# Changes to a minibinder against a GreA/GreB-family protein

The target was the transcription elongation factor GreA/GreB C-terminal domain-containing protein from Mucilaginibacter.

Target sequence: MRTIPLILTKEEYKLLTDQYESVTTPVFNKQKLFQELKDAKIVGPQSMPLNVVSSNSDVLIWNINKNQTFSISIVAEDSPERGTNKIRVTDPIVVALLGYPAGAMTEWEMKDGINKFKVISVGQGRVDDALAGHHRS

Starting binder sequence: GEIDYDEVRRVVRRAYRERDRPGGRRRIRRARRMVRRALFQALDEPPEDPDRFPELLALLEFLSMLQ

Predicted starting complex, target first:
Amino acid sequence: MRTIPLILTKEEYKLLTDQYESVTTPVFNKQKLFQELKDAKIVGPQSMPLNVVSSNSDVLIWNINKNQTFSISIVAEDSPERGTNKIRVTDPIVVALLGYPAGAMTEWEMKDGINKFKVISVGQGRVDDALAGHHRS
Amino acid sequence: GEIDYDEVRRVVRRAYRERDRPGGRRRIRRARRMVRRALFQALDEPPEDPDRFPELLALLEFLSMLQ
Repeated sequence: MRTIPLILTKEEYKLLTDQYESVTTPVFNKQKLFQELKDAKIVGPQSMPLNVVSSNSDVLIWNINKNQTFSISIVAEDSPERGTNKIRVTDPIVVALLGYPAGAMTEWEMKDGINKFKVISVGQGRVDDALAGHHRS
Repeated sequence: GEIDYDEVRRVVRRAYRERDRPGGRRRIRRARRMVRRALFQALDEPPEDPDRFPELLALLEFLSMLQ
């Protein structure tokens, strides 16, 4: 039984559509994208739940096949941010997890075969410097 | 505007039928753009027939295999 549909912004949906159309996308991934894109829920960016992987998220990920846990900070393709864990939204690991909530598991075909991933936790991206200047409390 | 699904299908069929004629690749790219536009418009205004959205996705995949 298909469970909870992905939650995506319109821009994220377009990104996944690009991957769906790409001739280099493995058949396994195209079949998953068809189902995901068919059932997706579209939200505005301000309505994105805090526990859903989005284009600005910090994500803790467990690769079950390799028993490896790692984190990434998802950045826009045109972001000036650089770093070892700054991963562009078009990277296969981001495409695999976009729109999934914390606790979800999914399979994705990587270069080394089909891997199962679990989203351990989702944090929202960069702290805005403007928020640091607020005298709220 | 409302999506004209019959027109979308006609454009896709023509692009396929004439794919080996001069301009065939351009016609396929144009058909893909039309289907993509229809798909994204359907996100904003979901069609009443539930089969329309999966049909657009299937047409998009079909066209991608012709590039």

The structures and effects described here were predicted by a model and, though plausible, were not verified by measurement.

## Mutant 1: R37E and P54V

With R37E in helix 2 and P54V in helix 3, computed binding went up. The binder's P54 had rested against target K38, and valine kept that contact while also reaching target F34. Binder L43 gained a contact with target K10. Position 37 had no lasting partner before or after, so the added hydrophobic packing of V54 seemed the likelier cause, although the changes were not tested separately. This mutant became the template, the design on which further changes were made.

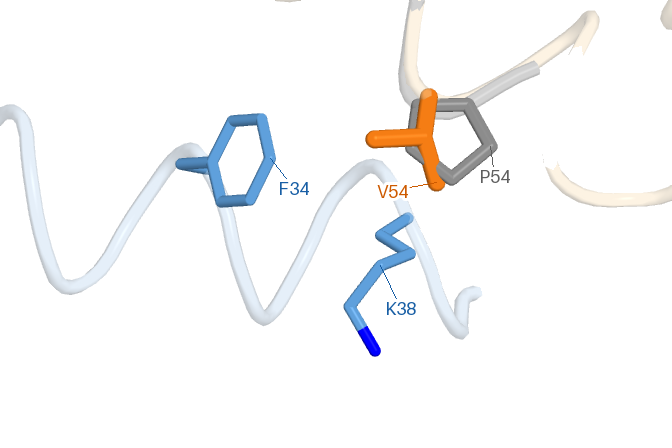
P54V beside target F34 and K38, with the old side chain in gray, the new one in orange and target residues in blue. Throughout, dashed lines are the polar contacts of just the one model drawn; the description keeps to bonds found in a majority of the models.

## Mutant 2: R32V, F40L, L60V and S64N

Combining R32V, F40L, L60V and S64N made predicted binding far weaker. In the template's helix 2, R32 formed a salt bridge with target E21, and F40 lay against target K14 and T17. In helix 3, L60 and S64 also met target E21, and L60 touched target Y20. The mutant could not be placed reliably, so its contacts were unknown. Losing a charge pair while shrinking hydrophobic side chains may have removed too much support at once.

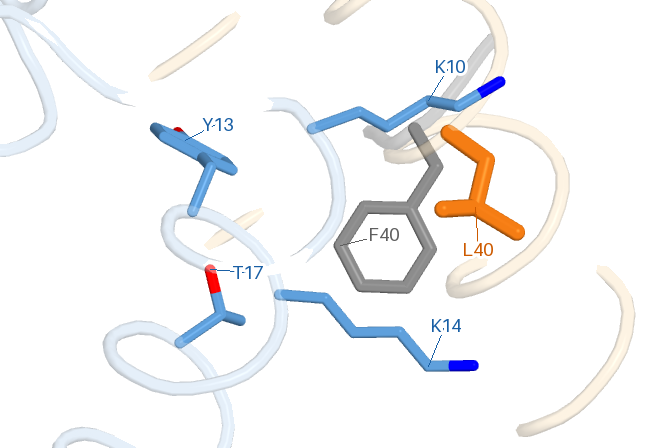
F40L with target K10, Y13, K14 and T17.

## Mutant 3: E45D

E45D left computed binding essentially unchanged. The change shortened a side chain in a binder loop but kept its negative charge. Neither version made a steady contact with the target, which probably explained the indifference. The template kept E45.

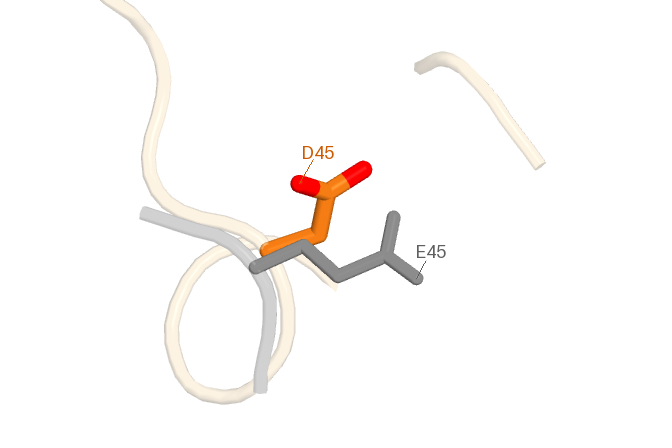
E45D, with no target residue near enough to be drawn.

## Mutant 4: S64Y

The modelled interface deteriorated sharply with S64Y. The small serine in helix 3 had sat against target E21, whereas the tyrosine mutant gave no trustworthy bound arrangement. A reasonable inference was that this spot lay too close to the target to hold a large ring. Serine was retained.

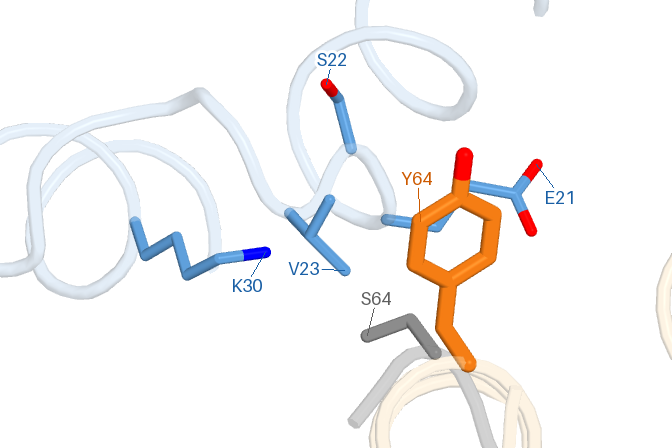
S64Y with target E21, S22, V23 and K30.

## Mutant 5: E61F

Predicted binding was stronger with E61F, in helix 3. Glutamate had leaned on target Y20, and phenylalanine contacted both Y20 and K30. An aromatic ring can lie against a tyrosine and the hydrocarbon stem of a lysine, which probably suited this patch. Target K30 also gained a hydrogen bond from binder S64 and packing from binder M65, while binder L43 lost touch with target K10. F61 joined the template.

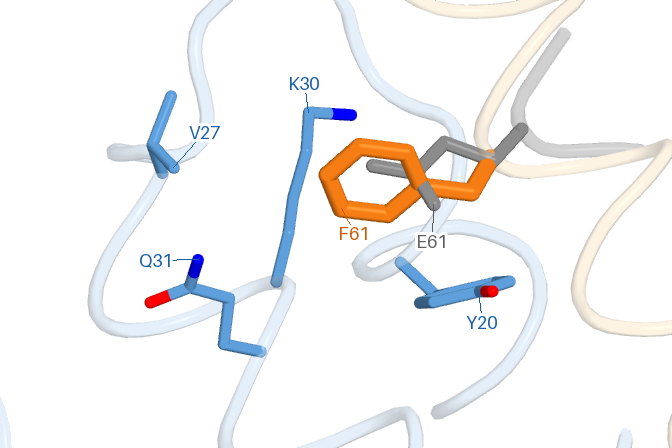
E61F with target Y20, V27, K30 and Q31.

## Mutant 6: F53M

F53M made no appreciable difference to predicted binding and was not kept. In helix 3, F53 had only grazed target Y13, L37 and K38, and methionine grazed just Y13. Binder M65 also lost its contact with target K30. The ring at 53 apparently contributed little that a flexible hydrophobic chain could not.

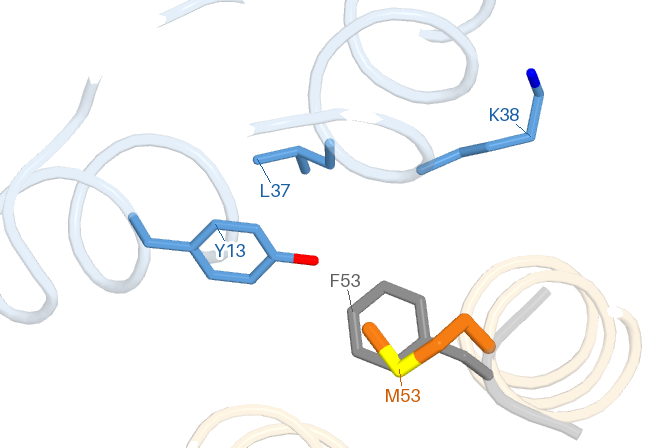
F53M with target Y13, L37 and K38.

## Mutant 7: L39R

Computed binding went down steeply with L39R. This helix 2 leucine had lightly brushed target Y13 and T17, whereas arginine packed against and hydrogen-bonded to both. The contacts alone therefore did not explain the loss. One possibility was that partly burying a charged group, and stripping away its water, cost more than the hydrogen bonds returned. L39 stayed.

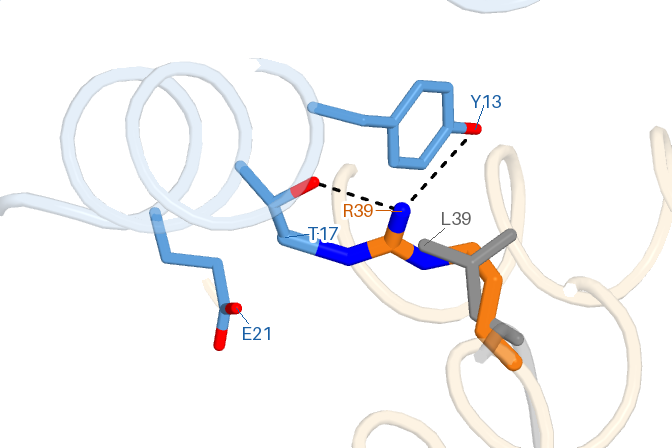
L39R with target Y13, T17 and E21.

## Mutant 8: F53M and L59H

Pairing F53M with L59H, both in helix 3, left the modelled interface about as good as the template's. Methionine again kept only a faint contact with target Y13, and neither leucine nor histidine at 59 engaged the target consistently. Both positions seemed peripheral, and the pair was set aside.

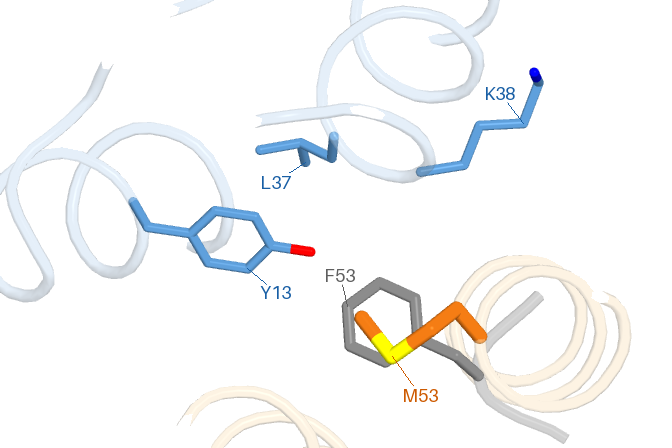
F53M shown near target Y13, L37 and K38.

## Mutant 9: D44Q and S64N

D44Q with S64N gave much weaker predicted binding, and both were dropped. In helix 2, D44 had formed a salt bridge with target K10, which the neutral glutamine hardly reached. Asparagine at 64 preserved serine's contacts with target E21 and K30 and added a hydrogen bond to the E21 backbone.

Elsewhere, binder F53, A58 and F61 gained interactions, while V54 lost target F34 and M65 lost target K30. The missing charge pair, a shift forced by the larger residue at 64, or both could have been responsible.

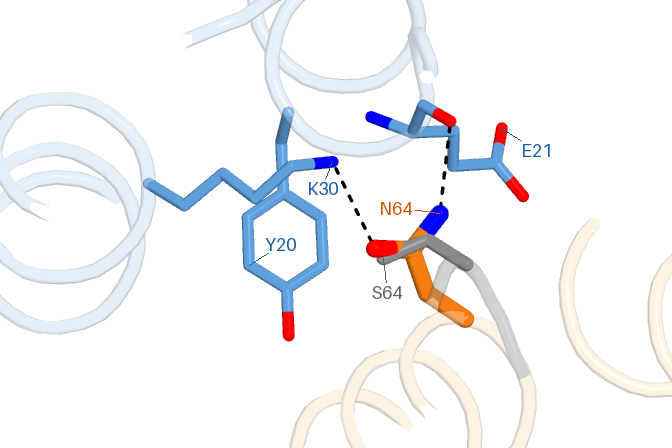
S64N with target Y20, E21 and K30.

## Mutant 10: A58E

Computed binding held roughly steady with A58E. The helix 3 alanine had skimmed target Y20 and F34, and the longer glutamate settled against F34. The firmer contact brought no evident benefit by itself, so the template kept alanine.

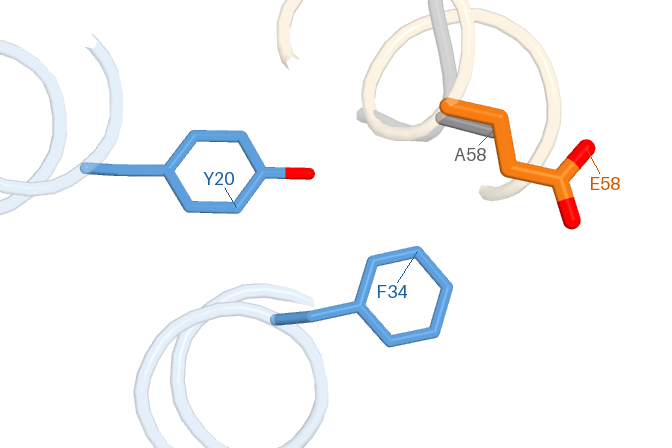
A58E with target Y20 and F34.

## Mutant 11: V8I

With V8I, predicted binding was about the same. Position 8 lay in helix 1 and had no persistent target contact with either side chain. The binder apparently tolerated the extra carbon, but the change was not adopted.

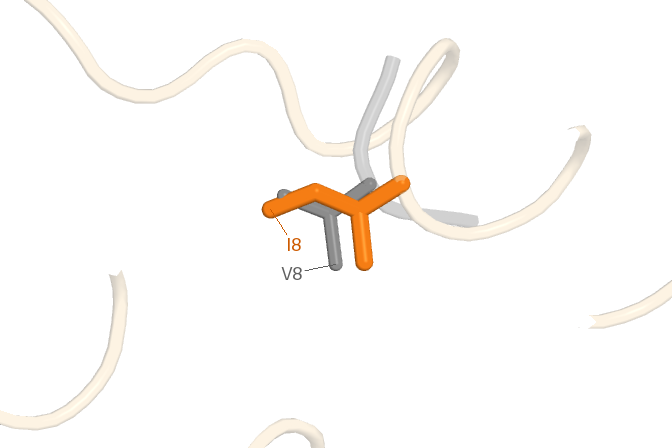
V8I, with no target residue within drawing range.

## Mutant 12: F40L, L43V, F53L and V54Y

The modelled interface deteriorated when F40L, L43V, F53L and V54Y were made together. Leucine at 40 kept target K14 but exchanged T17 for Y13. The rest kept their target partners: V43 met Y13 and I42, Y54 met F34 and K38, and L53 remained marginal. Binder L57 even gained packing against target Y20.

Touching the same residues need not mean fitting equally well, and the smaller helix 2 side chains may have filled their space less completely. No single change could be blamed, and the template stood.

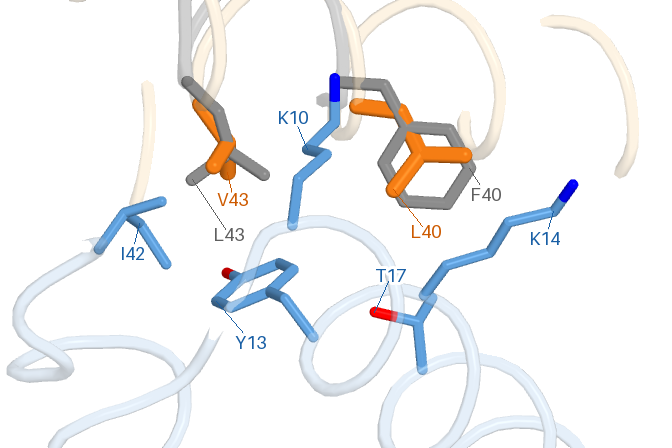
F40L and L43V with target K10, Y13, K14, T17 and I42.

## Mutant 13: R21G

R21G had no clear effect on computed binding. It removed a positive charge from a binder loop, at a position with no stable target contact in either form. The arginine seemed dispensable, but the template was left as it was.

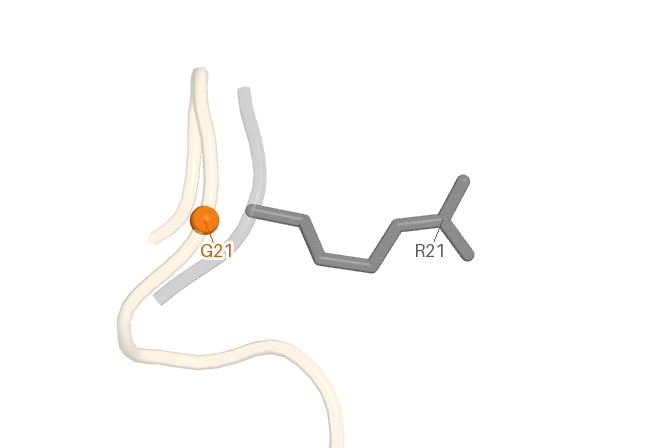
R21G, with no target residue close enough to appear.

## Mutant 14: L60N and M65W

Predicted binding was far weaker after L60N and M65W, both in helix 3. L60 had packed against target Y20, and asparagine traded this for a hydrogen bond to target E21. M65 had lain against target K30, but tryptophan found no steady partner. Contact with target F34 also passed from binder V54 to A58. The new polar bond probably failed to repay the lost hydrophobic packing, and neither change was kept.

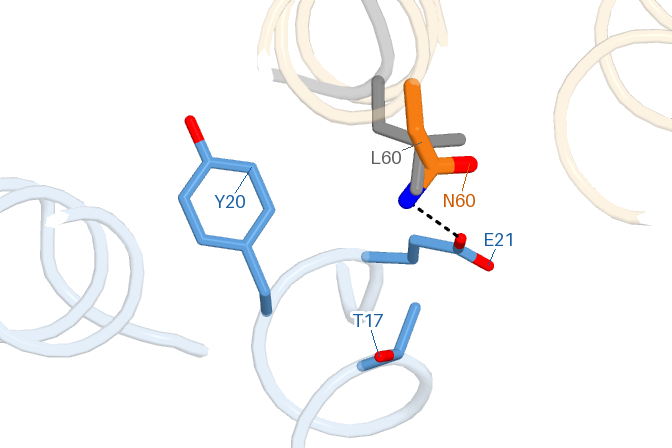
L60N with target T17, Y20 and E21.

## Mutant 15: L43I and S64D

L43I and S64D together sent computed binding down sharply. Isoleucine kept target Y13 but left I42 for K10 and K14. Aspartate formed a salt bridge with target K30 and gave up serine's contact with target E21, perhaps repelled by its like charge.

Binder D44 switched its salt bridge from target K10 to K14, V54 lost target F34, and L57 lost its backbone hydrogen bond to target Y20. Such scattered differences suggested that the binder had shifted into a poorer fit despite the new charge pairs. The mutant was discarded.

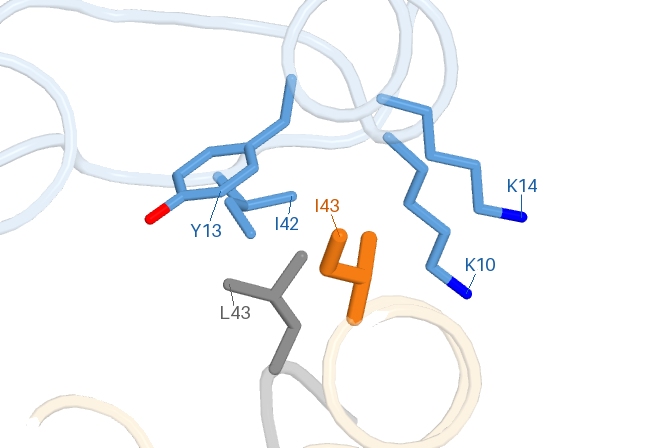
L43I with target K10, Y13, K14 and I42.

## Mutant 16: L39R, D44E, L57F and L60M

With L39R, D44E, L57F and L60M, the modelled interface deteriorated severely. No dependable complex emerged, leaving only the old contacts to read. Binder L57 had nestled among target F34, L37 and K38, L60 had met target Y20, and D44 had paired with target K10. L39R, near target Y13 and T17, had been very damaging alone and might have sufficed here, so the other changes could not be judged individually. None was kept.

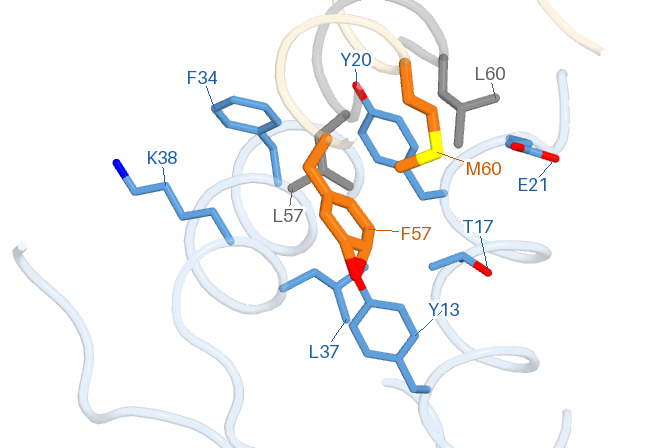
L57F and L60M with target residues including Y20, E21, F34, L37 and K38.

## Mutant 17: F40Y, V54P, F61Y and M65Q

Computed binding went down with F40Y, V54P, F61Y and M65Q. Tyrosine at 40 held target K14 but lost T17, and restoring proline at 54 gave up target F34. Binder Y61 still met target Y20 and K30, but Q65 scarcely reached K30 and S64 lost its hydrogen bond to it. Binder R36 also lost its salt bridge to target D18. New packing by binder L43, F53 and L57 apparently did not offset these losses, and the template remained.

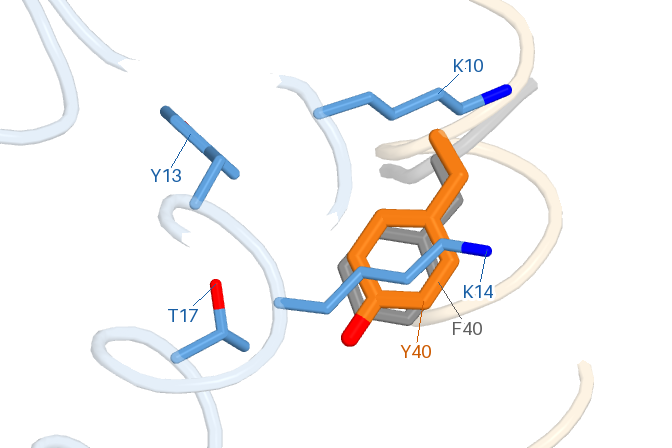
F40Y with target K10, Y13, K14 and T17.

## Mutant 18: F61I and Q67G

F61I with Q67G weakened predicted binding and was not carried forward. Isoleucine still touched target Y20 and K30, but binder S64 and M65 both lost hold of K30. At the binder's C-terminus, glycine removed the contact that Q67 had made with target V23. The flat ring at 61 may have organized its neighbors better than a branched chain did, though the terminal change could also have mattered.

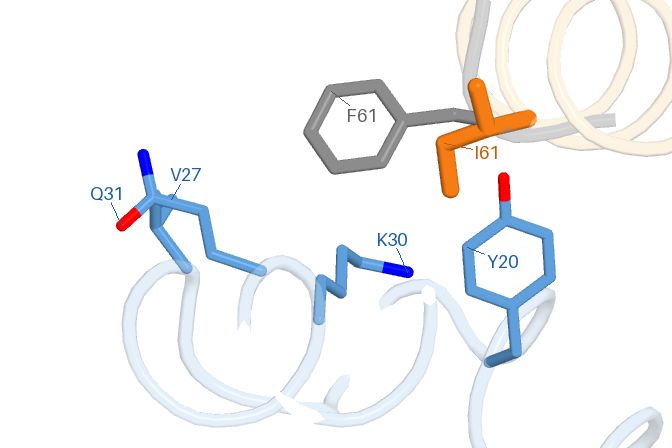
F61I with target Y20, V27, K30 and Q31.

## Mutant 19: R21G, A58E, L59H and F62I

The modelled interface improved with R21G, A58E, L59H and F62I, and this mutant became the template. Binder E58 again rested on target F34, and L43 regained target K10. Loop position 21 and helix 3 positions 59 and 62 had no steady target contacts before or after.

R21G and A58E had each been neutral alone, as had L59H alongside F53M, and F62I was never tried by itself. The gain could have come from F62I or from the combination; the contacts did not settle it.

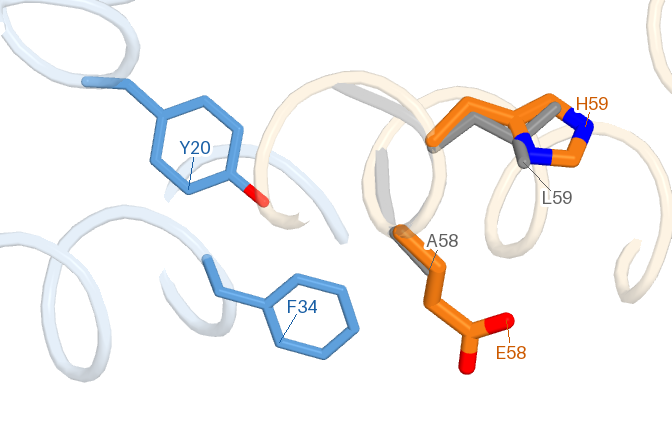
A58E and L59H with target Y20 and F34.

## The final design and the target's preferences

Mutant 19 was the best design overall, with far stronger predicted binding than the starting binder and a confidently modelled interface. It carried R21G, R37E, P54V, A58E, L59H, E61F and F62I.

Final binder sequence: GEIDYDEVRRVVRRAYRERDGPGGRRRIRRARRMVREALFQALDEPPEDPDRFVELLEHLFILSMLQ

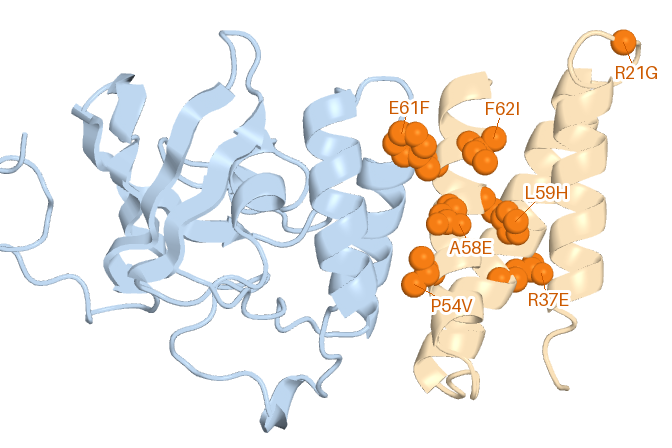
The final complex, with the target in pale blue, the binder in pale orange and side chains that differ from the start as orange spheres.

On binder helix 2, the predictions favored hydrophobic side chains flanked by complementary charges. L39, F40 and L43 covered the target surface around Y13, K14, T17 and I42. At one end, binder R32 and R36 paired with target E21, and R36 also with D18; at the other, binder D44 paired with target K10. These charges were never changed in isolation, so their individual worth remained an inference.

On helix 3, the favored pattern was valine at 54 and leucine at 57 against target F34 and K38, with leucine at 60 and phenylalanine at 61 against target Y20. E61F was the only change that raised computed binding on its own. A small serine at 64 fitted between target E21 and K30, with binder M65 also resting on K30. Binder positions 8, 21, 45, 53, 58 and 59 tolerated the substitutions tried.

The predictions argued most directly against arginine at 39 and tyrosine at 64. With less certainty, because the changes came in groups, they also disfavored asparagine or aspartate at 64, a neutral residue at 44, smaller side chains at 40 and 43, and a polar residue at 60. An extra hydrogen bond or salt bridge was no assurance of stronger predicted binding, particularly when existing packing was lost along the way.